# A minibinder against a peptidase S26 domain

The site posed two chemical problems at once. Its β-strands offered backbone amides and carbonyls that needed precisely aligned hydrogen-bond partners, while the aromatic and aliphatic side chains beside them presented a surface to be shielded from water. The target was a peptidase S26 domain-containing protein from Alphaproteobacteria, and the binder was a 93-residue miniprotein. All structures and binding effects described here came from computation, not measurement.

Target sequence: MAWKVFRISGSSMYPTVNDGDFILAKNYKTTPTQGSVAVIQHPSLGVLIKRITSTSKPQTFVTRGDNNISLDSSTVGLVSDKEIKYQAIWRLSPQGISKLQIC

Starting binder: SLSPEQIKRALELTKKILKILNPSAQRVMRKQERILRENPDEYDKNFKLYAGFAQKIKDPELKSYLKQLLNILYGDDDDDDDDEFYFYHALAI

The two are predicted to dock like this:
Amino acid sequence: MAWKVFRISGSSMYPTVNDGDFILAKNYKTTPTQGSVAVIQHPSLGVLIKRITSTSKPQTFVTRGDNNISLDSSTVGLVSDKEIKYQAIWRLSPQGISKLQIC
Amino acid sequence: SLSPEQIKRALELTKKILKILNPSAQRVMRKQERILRENPDEYDKNFKLYAGFAQKIKDPELKSYLKQLLNILYGDDDDDDDDEFYFYHALAI
Repeated sequence: MAWKVFRISGSSMYPTVNDGDFILAKNYKTTPTQGSVAVIQHPSLGVLIKRITSTSKPQTFVTRGDNNISLDSSTVGLVSDKEIKYQAIWRLSPQGISKLQIC
Repeated sequence: SLSPEQIKRALELTKKILKILNPSAQRVMRKQERILRENPDEYDKNFKLYAGFAQKIKDPELKSYLKQLLNILYGDDDDDDDDEFYFYHALAI
């Protein structure tokens, strides 16, 4: 299982991930982890980065951005484990490297 | 947890990685934009169905820095069967 490097464009995950940051990500081993930051292959919106929250329905997740202080809100809605491809684990930025927290 | 020396080394490796990745990312973005402009009928298929334009990382210096960083973070290198790294774009919208 190979590591993937993603360059991030946009601000919906601020302050967790900034525009222009890079992330290191891997496939989830099993079911996507509740509260993790995920790379999602969305059927209409493309390749997205979002925080995911499990629901009472199996294999179904709510997505949101982490941006608390912007006028931005969660834009994607529900996704399945089929669209959720990689867990974003490490953030690389000019300030260094940090592990993305599971919330 | 990492020692102070490991943290310092991980920071130095990260700076070296970004110094390579930032210009490479701009070149990939310009190439992707050109391909999509020349193939407008296939734009939605190519962009939506896969993780953008995947590009295998071939630069041996970049691969070496990534391997060294991951070795510091994980220590054991047998959780990955190959030395292949891929570069993608993702949207935070």

In the starting model, the binder's strand (residues 86–92) paired with target V5, R7 and S9 on one side and V47 and I49 on the other. Binder helix 1 lay against target F22 and L92, and helix 3 against target W3, W90 and I97. Each round made substitutions in the current lead, the best design up to that point, and they were carried forward only if the variant ranked above it.

## Round 1: L49K

L49K left predicted affinity neither raised nor lowered relative to the starting design. Position 49, in binder helix 2, made no stable contact with the target as leucine or as lysine, which probably explained why a new positive charge mattered so little.

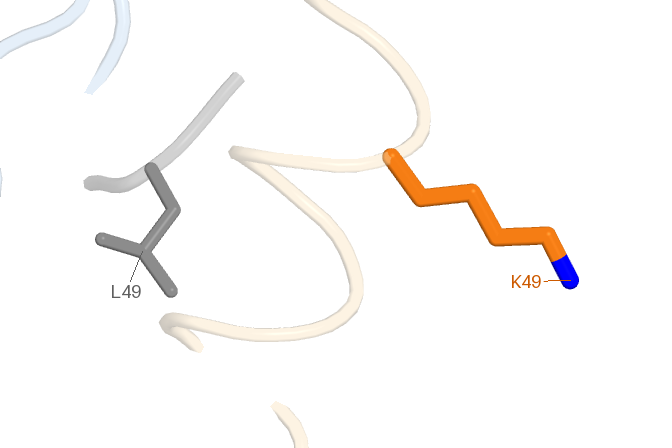
L49K, with the old binder overlaid on the new pose and the old side chain in gray and the new in orange; target residues, blue in these close-ups, were too distant to be drawn. Here and below, any dashes link polar atoms that lie close in one sampled model; the text goes by what most predictions agree on, which may be fewer bonds.

## Round 2: A90F

A90F likely disfavored complex formation. Alanine, in the middle of the binder strand, had packed against target F6 and V47 and made backbone hydrogen bonds with R7 and S9. Phenylalanine kept only the V47 contact, and neighboring binder L91 lost its pairing with target V47 and I49. The ring appeared too bulky to fit without prying the strands apart, and new pairing between binder Y86 and target W3 did not compensate.

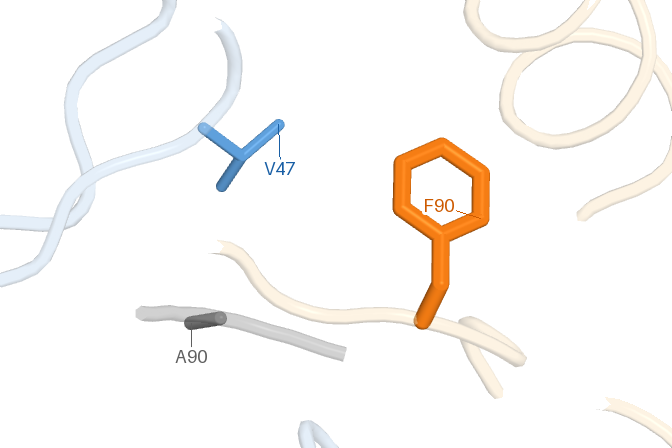
A90F beside target V47, with the old binder overlaid on the new pose.

## Round 3: H89I

Variant H89I had higher predicted affinity and became the current lead. Histidine at this strand position had packed against target R7, whereas isoleucine only grazed R7, S9 and V47. Elsewhere, binder M29 reached target R7 and binder L66 reached target V5, while a few other contacts disappeared. Direct contacts did not explain the gain; one possibility was that β-branched isoleucine, which favors extended backbones, steadied the strand.

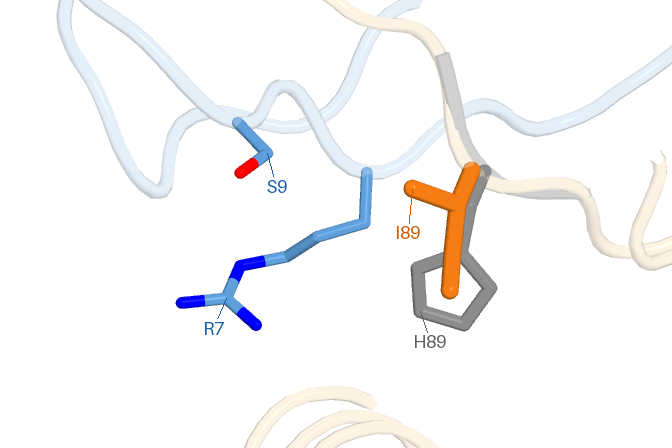
H89I near target R7 and S9.

## Round 4: L73R

The L73R variant's modelled affinity seemed the same as that of the current lead. Both side chains packed from helix 3 against target W90 and I97, arginine presumably using its long aliphatic stem in place of leucine. Binder Y74 lost its hydrogen bond to target W90 without an evident net cost.

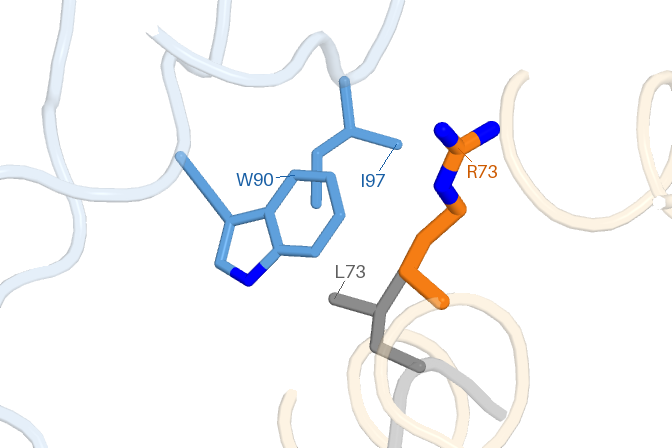
L73R against target W90 and I97.

## Round 5: Q26F

For this binder, Q26F was predicted to hinder binding. Neither glutamine nor phenylalanine at this helix 1 position had a lasting contact with the target, and the only change was new packing between binder K48 and target L45. The contacts left the decline unexplained.

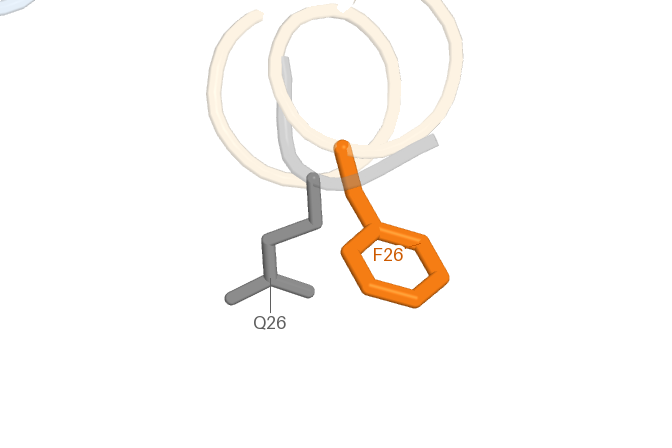
Q26F, with no target residue near enough to be drawn.

## Round 6: N22Q

The N22Q variant was predicted to bind about as tightly as the current lead. Both amides, on binder helix 1, only brushed target G20 and F22. Binder F87 regained a contact with target V5, but the extra methylene found no firm partner of its own.

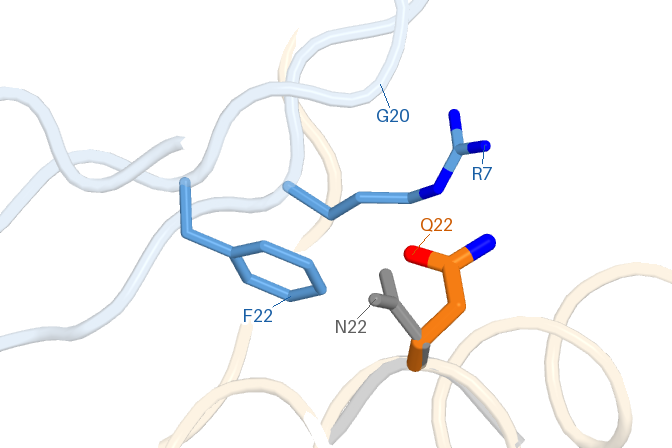
N22Q near target R7, G20 and F22.

## Round 7: Y88G

With Y88G, computed affinity neither rose nor fell. Removing the ring ended this strand residue's packing against target K4 and F6, but glycine retained the backbone hydrogen bonds with V5 and R7. Small gains elsewhere included binder Y86 against target A2. The main chain appeared to matter more here than the side chain.

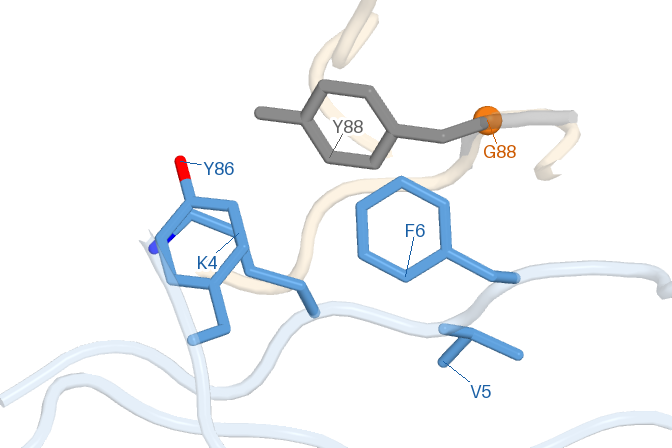
Y88G beside target K4, V5, F6 and Y86.

## Round 8: I93L

I93L likely left complex formation unaffected. Both isomers, at the binder's C-terminus, packed against target L48 and hydrogen-bonded through the backbone to S12 and K50, so branching seemed unimportant. Binder D78 and D80 formed salt bridges with target K26, but some nonpolar contacts were lost and no net benefit emerged.

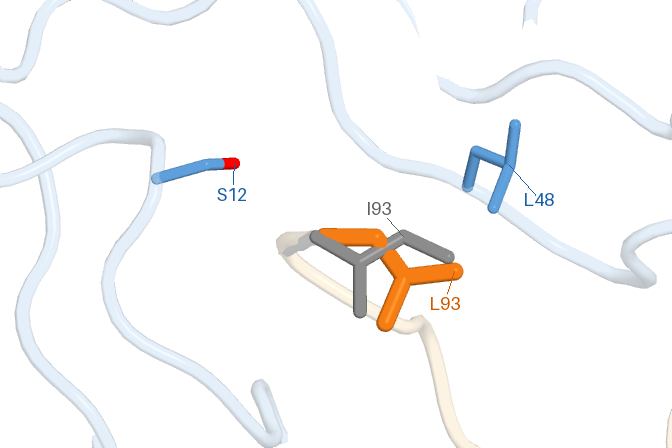
I93L beside target S12 and L48.

## Round 9: Y74F+Y86D

Variant Y74F+Y86D had lower predicted affinity than the current lead. In helix 3, phenylalanine kept the packing against target W3 and W90 and added target I89, but lacked the hydroxyl that had bonded to W90. At the start of the binder strand, aspartate kept the pairing with target V5 and formed a salt bridge with K4.

Neither substitution was tested alone. The W90 hydrogen bond had also vanished in round 4 without penalty, so its loss was a weak explanation. Aspartate's poor strand propensity, or its repulsion by the binder's nearby acidic loop, might have contributed.

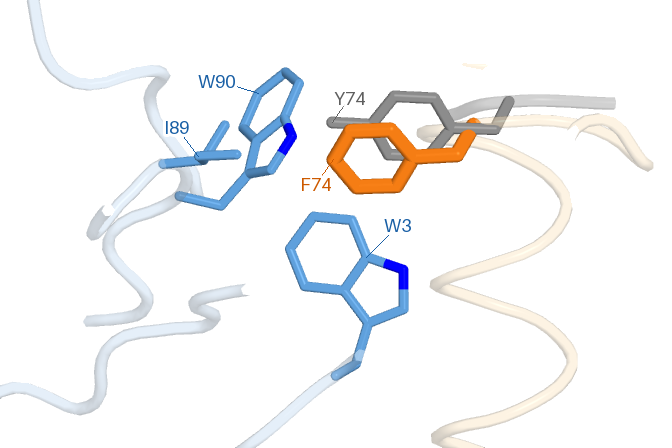
Y74F against target W3, I89 and W90.

## Round 10: L11N+Y88N

The modelled affinity of L11N+Y88N appeared higher, and this variant became the current lead. Leucine 11 in binder helix 1 had only skimmed target Q95 and G96; asparagine packed against G96 and hydrogen-bonded to the backbone of I97. Asparagine 88 kept the strand pairing and the contact with target F6 but gave up K4, which binder Y86 took over. Binder F87 and I89 also gained packing against target V5 and R7, respectively.

A short amide suited the backbone groups of a target loop, making the new hydrogen bond a plausible source of the gain. No variant separated the two substitutions, however.

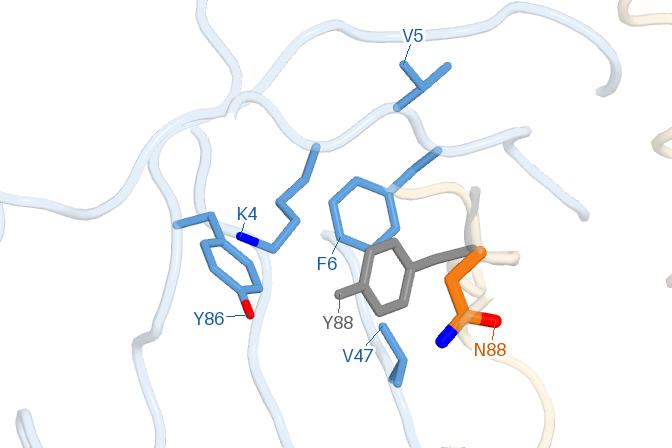
Y88N among target K4, V5, F6, V47 and Y86.

## Round 11: N88Q

N88Q was binding-neutral in the prediction. Glutamine reproduced asparagine's pairing with target V5 and R7 and its packing against F6, although binder Y86 and I89 lost their packing against target K4 and R7. As with glycine, position 88 seemed tolerant while its backbone stayed paired.

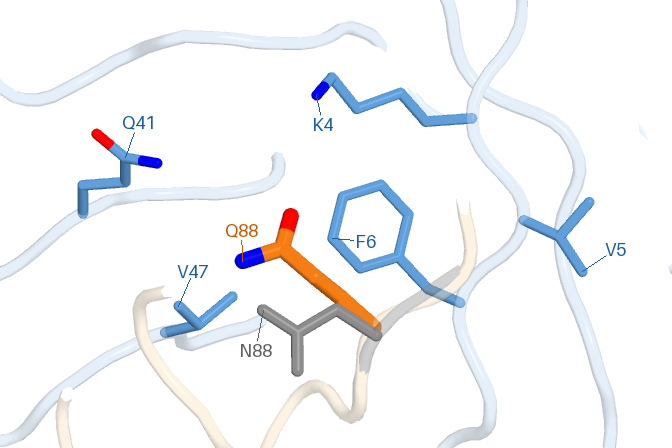
N88Q among target K4, V5, F6, Q41 and V47.

## Round 12: L21V+F87M

The L21V+F87M variant was expected to bind about as tightly as the current lead. Valine in helix 1 still reached target F22, as leucine had. In the strand, methionine kept phenylalanine's contact with target V5 but lost those with R7 and F22. This patch apparently accepted different nonpolar shapes, at least in combination.

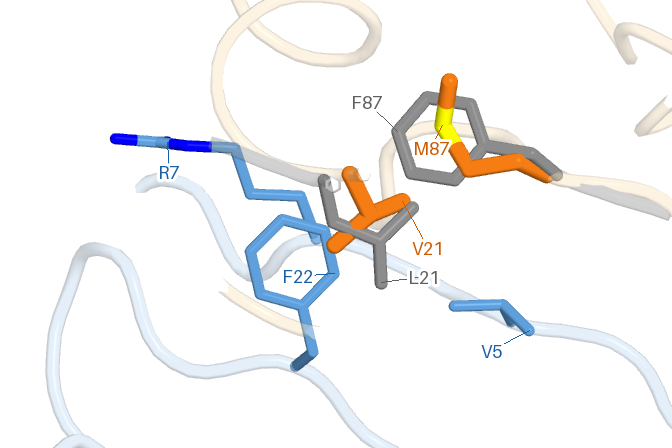
L21V+F87M near target V5, R7 and F22.

## Round 13: A92T

A92T neither raised nor lowered predicted affinity. Alanine, at the end of the binder strand, had packed against target G10 and made backbone-to-backbone hydrogen bonds with S9, S11 and S12. Threonine kept only the S9 pairing, but its hydroxyl bonded to the target backbone from S9 to S12, and it added packing against S12, M13 and I49. The new interactions probably replaced the old ones more than they supplemented them.

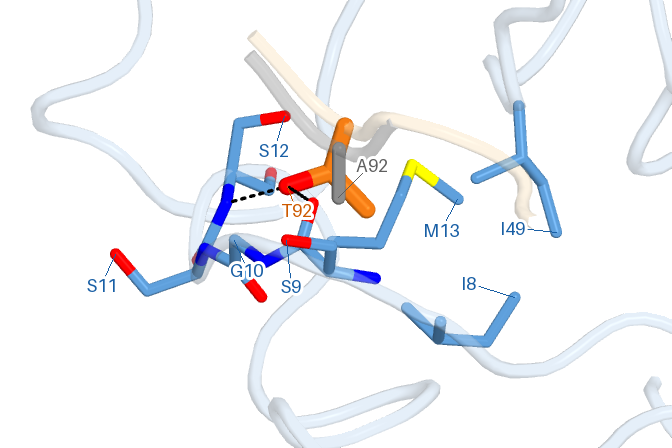
A92T against target I8 through M13 and I49.

## Round 14: L73V+Y86E

L73V+Y86E likely had no net effect on complex formation. Valine maintained the packing of helix 3 against target W90 and I97, although binder Y74 again lost its hydrogen bond to W90. Glutamate kept tyrosine's pairing with target W3 and V5 and its contact with K4, losing A2 but adding a salt bridge with K4. An acid could therefore be accommodated at position 86, though neither variant with this salt bridge ranked higher.

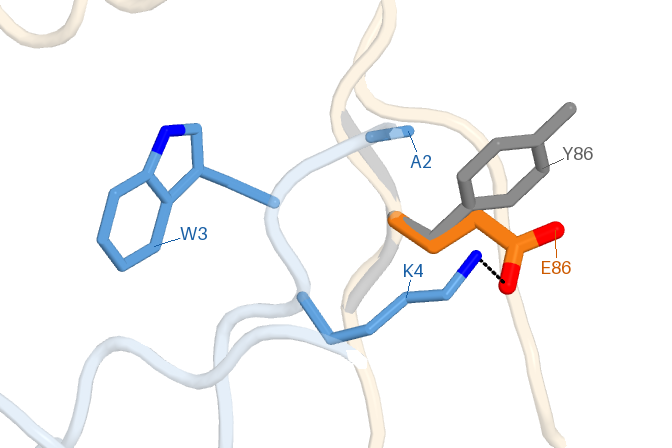
Y86E beside target A2, W3 and K4.

## Round 15: E84A+A92L

Variant E84A+A92L had lower computed affinity than the current lead. Position 84, in the loop before the binder strand, scarcely touched target A2 and W3 with either side chain. Leucine 92 packed more widely than alanine, reaching target I8, M13 and I49 among others, but lost the backbone hydrogen bonds to S11 and S12. Binder I93 lost its bond to S12 too.

Unlike threonine, leucine had no hydroxyl to replace those bonds. That made it the likelier cause, although a contribution from E84A could not be excluded.

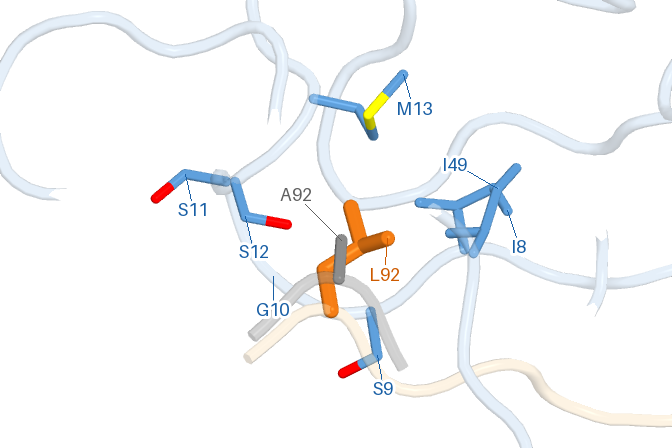
A92L against target I8 through M13 and I49.

## Round 16: Y74A+L91Q

The Y74A+L91Q variant was predicted to bind about as tightly as the current lead. Alanine gave up all of tyrosine's contacts with target W3 and W90. Glutamine lost leucine's packing against target L48 but preserved the strand pairing with V47 and I49, and binder F47 gained a contact with target G46. Both original side chains appeared dispensable in this combination, further weakening the case against Y74F in round 9.

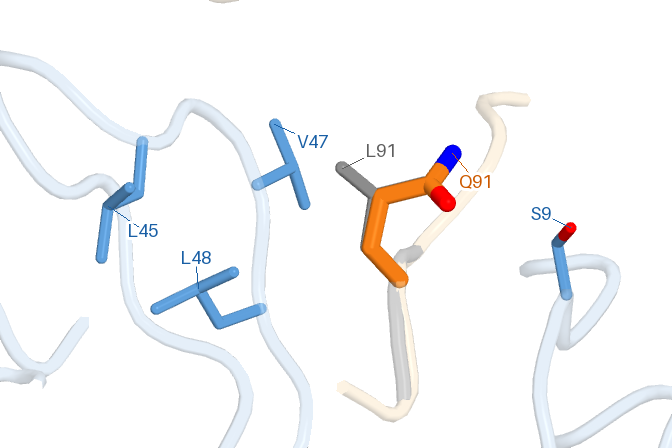
L91Q near target S9, L45, V47 and L48.

## The final design

The best design was the round 10 lead, which carried L11N+Y88N+H89I. It ranked above the starting binder, and its interface was predicted with confidence.

Final binder: SLSPEQIKRANELTKKILKILNPSAQRVMRKQERILRENPDEYDKNFKLYAGFAQKIKDPELKSYLKQLLNILYGDDDDDDDDEFYFNIALAI

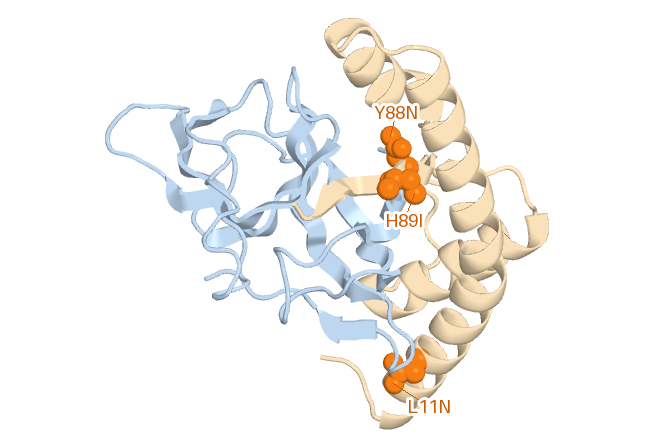
The final complex, with the target in pale blue, the binder in pale orange and the side chains changed from the start as orange spheres.

## What the predictions favored at this site

Above all, the predictions favored an intact binder strand at positions 86–92, paired with target W3, V5, R7 and S9 on one side and V47 and I49 on the other, and ending in hydrogen bonds to S11 and S12. Position 90 fared better with alanine than phenylalanine, and position 92 suited alanine or a small hydrogen-bonding residue such as threonine. Isoleucine was preferred to histidine at 89, while 88 accepted varied side chains.

Around the strand, the models used nonpolar packing from binder positions 18, 21 and 87 on target F22, and from 69 and 73 on target I97, with latitude in shape at 21, 73 and 87. Asparagine at 11, bonded to the backbone of target I97, was favored together with asparagine at 88.

The changes to avoid were bulky side chains that displaced backbone hydrogen bonds at 90 and probably 92, along with Q26F and Y74F+Y86D, whose penalties remained unclear. Added salt bridges or broader packing did not by themselves signal better predicted binding.